# A nanobody against ribosomal silencing factor RsfS

Our target is RsfS, a bacterial protein that keeps the two ribosomal subunits from joining. The site we are looking at spans a set of strands and the helices and loops beside them, and it mixes hydrophobic side chains with acidic ones.

Here is the target sequence: MAAFDESIQMARTAALAADEMKGEDIVAFDVSEPLGLTDIFLIATGSSPRHVLSIAEEVEKQLYLKHGLNPREREGLEEGQWVLLDFGDIVVHIMDQDSRDFYDLERLWKDCPRTDLQLPEHPAEDAEGDGDSESDADEFEDAEGDGADDAEFEDAE

And here is the starting binder, a nanobody: QVQLQESGGGLVQAGGSLRLSCAASGTLSPDYAEGWYRQAPGKEREFVATIDSEGSTKYADSVKGRFTISRDNAKNTVYLQMNSLKPEDTAVYYCAVADLGEYPKPYWGQGTQVTVSS

Every structure and outcome we discuss is a computational prediction, and none is a laboratory measurement. Residues are numbered sequentially along each chain, without an antibody numbering scheme. All mutations are in the binder, and each mutant is built on the best design so far, which I call the current lead.

## CDR1 and the far end of CDR3

We begin with A33M/K105R. Ala33, in the binder's CDR1, rests against the target's Phe102 and Tyr103. Lys105, in CDR3, forms salt bridges with the target's Glu73 and Glu75 and lies against Glu75 and Leu84. Bearing these substitutions, the binder is predicted to bind more strongly, and this becomes the current lead.

Met33 touches the same two rings, and Arg105 keeps both salt bridges while leaving Leu84. The binder's framework gains hydrogen bonds to the target's Gln81 and Glu79, though a few packing contacts go elsewhere. Arginine's broad charged group may suit a pair of carboxylates, but we cannot divide the credit between the two mutations.

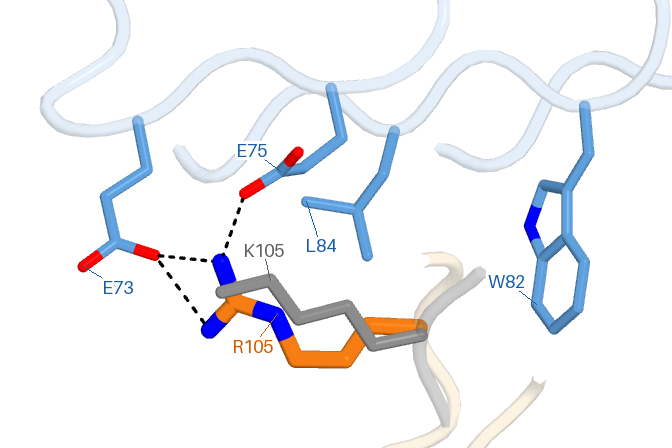
K105R beside the target's Glu73, Glu75, Trp82 and Leu84, with the old side chain gray, the new one orange and target residues blue. Only one of the repeated predictions is pictured each time, with dashes for its possible hydrogen bonds; the discussion ignores those that don't recur across predictions.

Next door is P106Q. The binder's Pro106 sits against the target's Glu75, Trp82 and Leu84. Here's the takeaway: predicted binding deteriorates sharply. The mutant has no reliable bound structure, so there are no new contacts to explain the drop. In this particular sequence, the loop may not settle well with glutamine there.

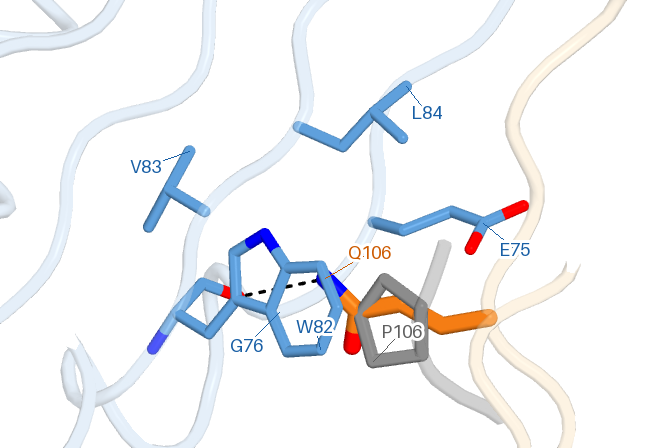
P106Q with the target's Glu75, Trp82 and Leu84.

Now M33N, which replaces the methionine lying against the target's Phe102 and Tyr103. Here the mutation raises predicted binding, and we carry it forward. Asn33 touches the same rings, while the binder's Tyr37 loses a hydrogen bond to the target's Tyr103. Those contacts don't account for the gain, but they suggest that this spot has no need for a long hydrophobic side chain.

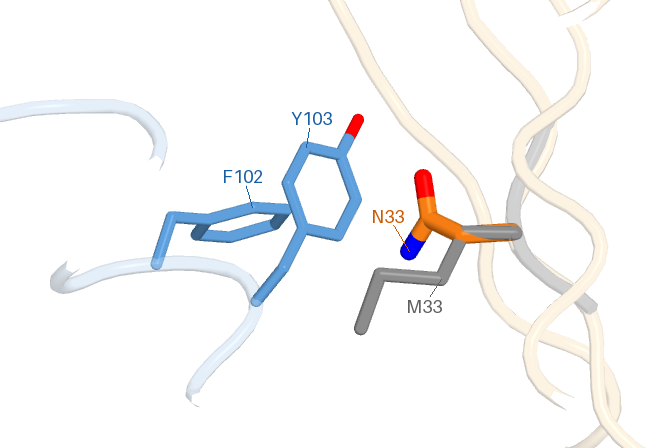
M33N next to the target's Phe102 and Tyr103.

## The middle of CDR3

The binder's Glu102 leans on the target's Leu35, and E102L changes it to leucine. With this mutation, the binder likely ranks far below the current lead in predicted binding. Leu102 still touches Leu35, and the binder picks up contacts with the target's Gln81 and Phe102, but its Pro104 loses the target's Leu105. Pairing two leucines sounds attractive, yet it may shift the loop, or the glutamate may be useful facing water.

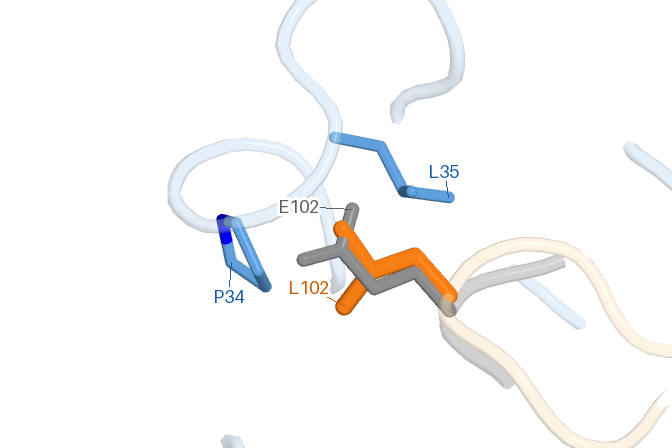
E102L near the target's Pro34 and Leu35.

One step back, G101A adds a methyl group to the binder's Gly101, which only grazes the target's Leu108. This leaves the binder much weaker in the prediction, with no dependable docked arrangement. Glycine can adopt backbone angles that other residues find costly, and the loop may need that freedom here.

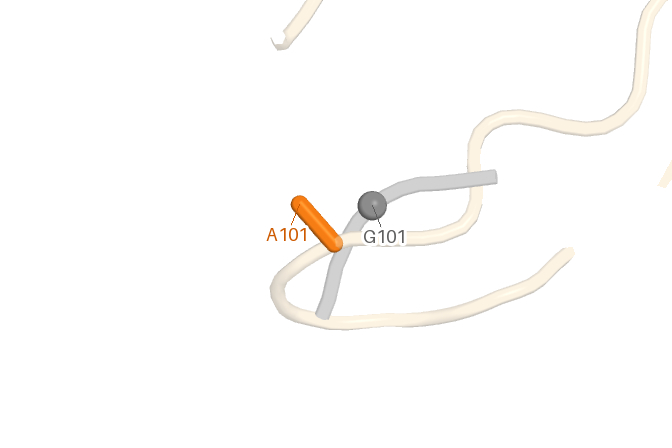
G101A, with no target residue close enough to be drawn.

## CDR3 across the target's strands

Y103H/P106V changes two binder residues. Tyr103 touches the target's Phe41 and Val91 and hydrogen-bonds to Asp86, while Pro106 lies on Glu75, Trp82 and Leu84. This variant is computed to lose much of its affinity, and no convincing complex emerges. The shorter histidine may fail to reach Asp86, or branched valine may distort the loop; either could be responsible.

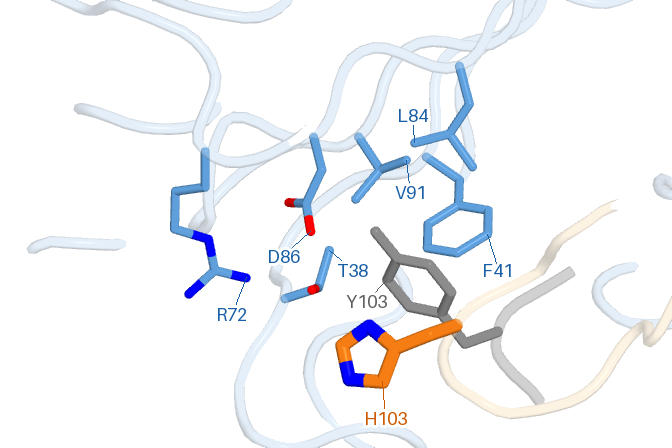
Y103H among the target's Phe41, Leu84, Asp86 and Val91.

Then we have A98V/R105I. The binder's Ala98 nestles against the target's Trp82 and Tyr103, and its Arg105 pairs with Glu73 and Glu75. Bearing both substitutions, the binder is expected to bind far less strongly. Its placement becomes uncertain. Isoleucine cannot form salt bridges, and valine may crowd the aromatic rings, though this mutant does not separate the two effects.

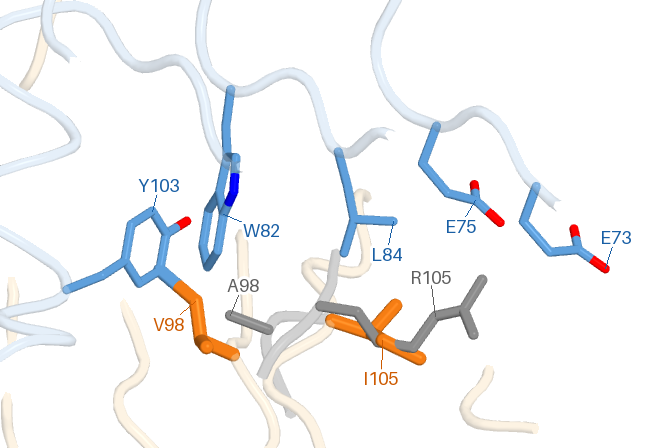
R105I and A98V with the target's Glu73, Glu75, Trp82, Leu84 and Tyr103.

P106D puts aspartate in place of the proline that meets the target's Glu75, Trp82 and Leu84. The takeaway this time is that modelled binding deteriorates badly, with no trustworthy structure to inspect. A negative charge beside Glu75 and two hydrophobic side chains is plausibly a poor match.

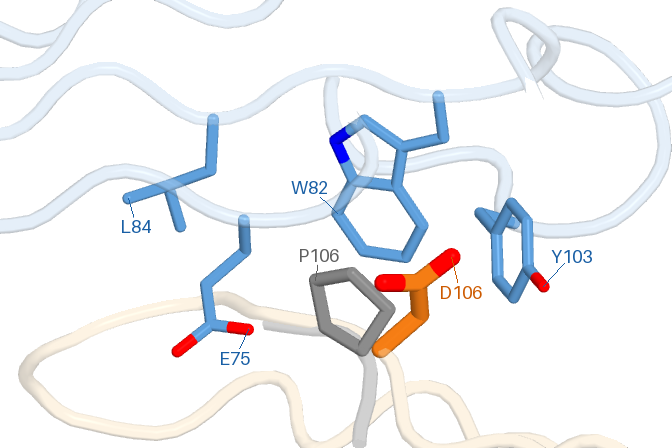
P106D beside the target's Glu75, Trp82, Leu84 and Tyr103.

In A98F/Y103E, we replace the alanine against the target's Trp82 and Tyr103, along with the binder's own Tyr103, which reaches Phe41, Val91 and Asp86. Here the pair lowers predicted binding steeply, and the binder finds no clear position. Glutamate would bring a like charge toward Asp86, and phenylalanine may be too bulky for alanine's space. Again, we can't single out either.

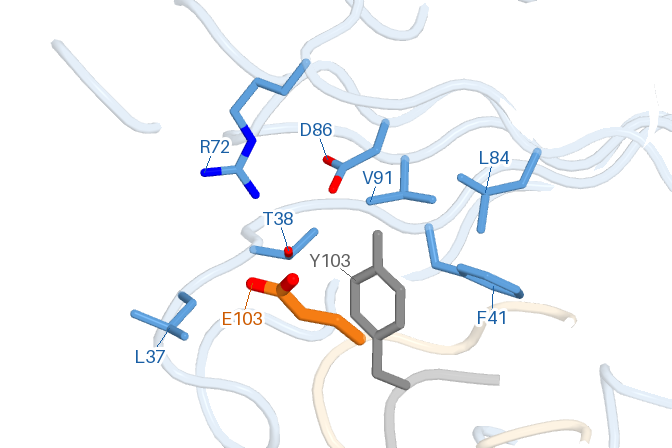
Y103E with the target's Phe41, Leu84, Asp86 and Val91.

## The backbone of CDR3

G101L returns to the binder's glycine that brushes the target's Leu108. With leucine there, the binder likely falls far below the current lead in predicted affinity, and the complex is unresolved. Since a small and a large side chain fare alike, I would suspect the loop's backbone geometry.

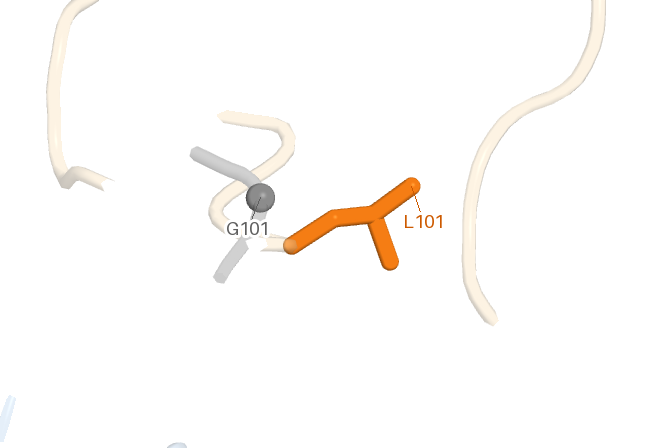
G101L, shown without target residues because none is near enough.

We now meet P106Q again, this time on the lead carrying Asn33, where the proline still contacts the target's Glu75, Trp82 and Leu84. The mutation leaves the binder a stronger one in the prediction, and this mutant becomes the current lead.

Gln106 lies against Trp82 and hydrogen-bonds to the target's Tyr103. The binder's Tyr37 regains its bond to that same tyrosine, its Thr50 touches the target's Phe102, and its own Tyr103 reaches Leu84. A neutral amide may suit this spot by offering a hydrogen bond without adding charge near Glu75.

Notice that the two P106Q mutants differ only at position 33. Residues 33 and 106 both contact the target's Tyr103 here, so asparagine may allow an arrangement that methionine hinders. That is an inference, and variability in the predictions could also contribute.

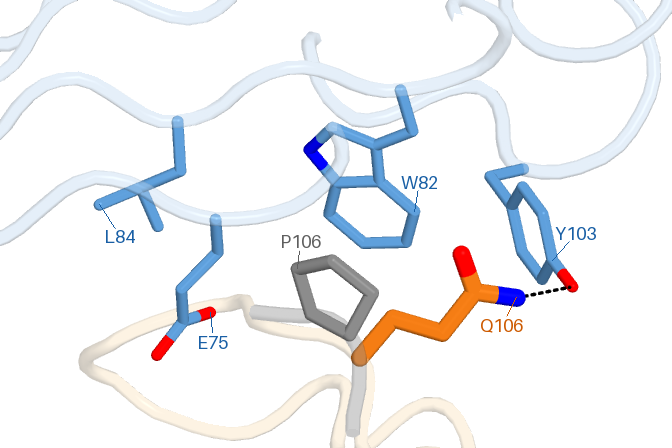
P106Q with the target's Glu75, Trp82, Leu84 and Tyr103.

## The hydrophobic patch and its acidic rim

Consider Y103F/R105N. The binder's Tyr103 now lies on the target's Leu84 and Val91 and bonds to Asp86, while Arg105 bridges Glu73 and Glu75. The variant suffers a large loss of predicted affinity and has no credible binding mode. It removes both a hydroxyl and a positive charge that face acidic residues, and either loss could matter.

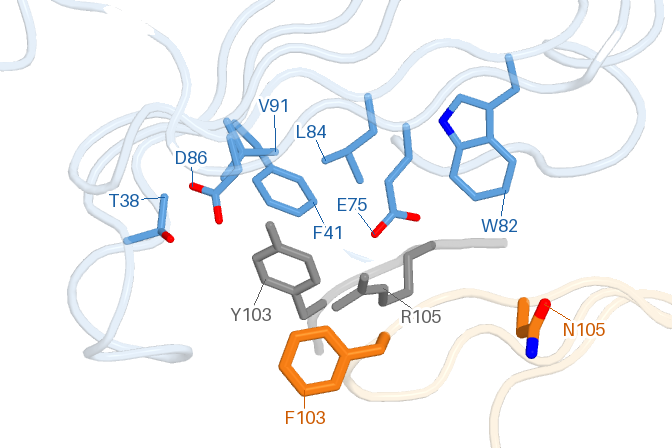
Y103F and R105N with the target's Glu75, Trp82, Leu84, Asp86 and Val91.

Y103L changes that tyrosine alone, with its contacts to the target's Leu84, Val91 and Asp86. Bearing this substitution, the binder is modelled to bind much less strongly. Leu103 touches the target's Phe41 and Val91, but the Asp86 hydrogen bond and the Leu84 contact are gone, and the binder's Pro104 slips off the target's Leu108. Hydrophobic bulk alone seems insufficient; tyrosine probably suits because it both packs and donates a hydrogen bond.

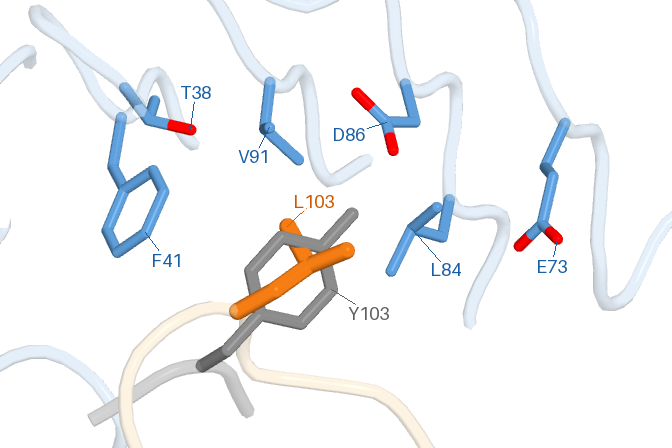
Y103L among the target's Phe41, Leu84, Asp86 and Val91.

P104D replaces the binder's proline that is tucked among the target's Phe41, Trp82, Leu105, Leu108 and Trp109. What we take away is that computed binding deteriorates severely, leaving no well-defined complex. Burying a carboxylate in such an oily pocket should be costly, and the loop also gives up proline's rigidity.

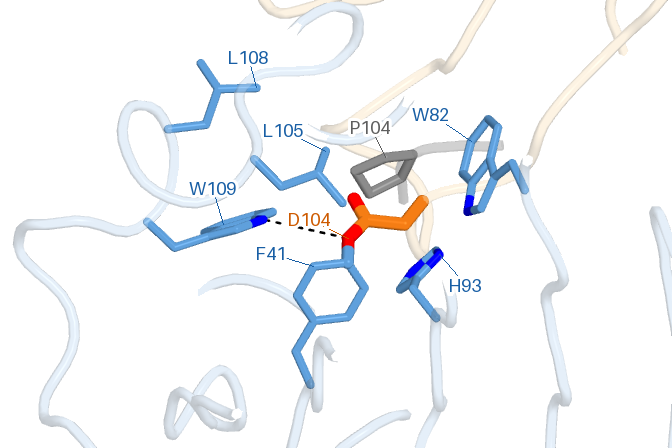
P104D surrounded by the target's Phe41, Trp82, Leu105, Leu108 and Trp109.

R105P alters the binder's arginine that pairs with the target's Glu73 and Glu75. Here the mutation greatly lowers expected binding, and the docking is unreliable. Proline has no charge to offer the glutamates, and it may also strain the backbone right after Pro104.

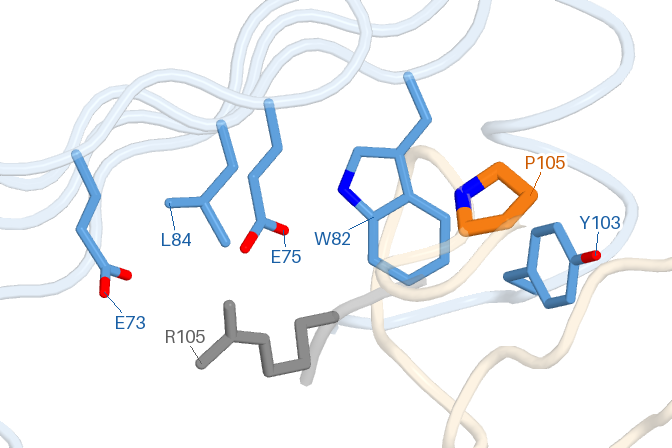
R105P laid onto the earlier design's pose, near the target's Glu73, Glu75, Trp82 and Leu84.

R105G removes the side chain of that same arginine, the partner of the target's Glu73 and Glu75. With glycine, the binder likely ranks far beneath the current lead in predicted binding, again without a settled complex. Rigid and flexible replacements fare alike, which points to the missing salt bridges as the shared cause.

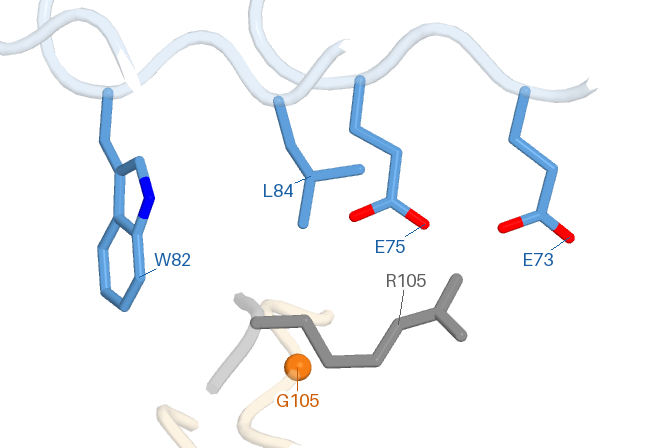
R105G laid onto the earlier design's pose, near the target's Glu73, Glu75, Trp82 and Leu84.

## The whole interface

The best design overall carries A33N/K105R/P106Q. It is predicted to bind far better than the starting nanobody, and its interface is modelled with confidence.

Here is its sequence: QVQLQESGGGLVQAGGSLRLSCAASGTLSPDYNEGWYRQAPGKEREFVATIDSEGSTKYADSVKGRFTISRDNAKNTVYLQMNSLKPEDTAVYYCAVADLGEYPRQYWGQGTQVTVSS

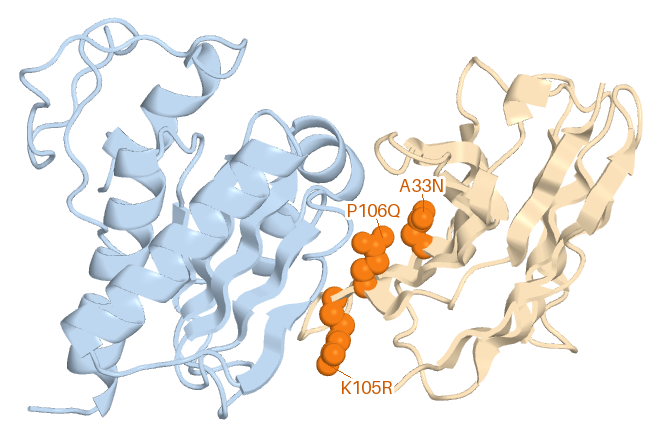
The whole final complex, with the target pale blue, the binder pale orange and the side chains that differ from the start as orange spheres.

So what does RsfS want from a binder? The predictions favor a CDR3 that fills the hydrophobic pocket and complements the acids around it. That means proline at binder position 104, among the target's Phe41, Trp82, Leu105, Leu108 and Trp109; tyrosine at 103, lying on Leu84 and Val91 and bonding to Asp86; and a positive side chain at 105, here arginine, facing Glu73 and Glu75.

Around that core, they favor asparagine over methionine at binder position 33, against the target's Phe102 and Tyr103. Glutamine at 106 is favored with Asn33 present, but not with Met33. The binder's Gly101 and Glu102 are best kept. Ala98 is a cautious choice too, though it was only ever changed alongside another residue. Further support comes from unmutated positions, including salt bridges from the binder's Asp31 to the target's Arg107 and from its Arg45 to the target's Glu79.

The predictions argue against aspartate at binder position 104 or 106, removing the charge at 105, adding a side chain at 101, and trading the polar groups at 102 or 103 for the plain hydrophobic surface of leucine.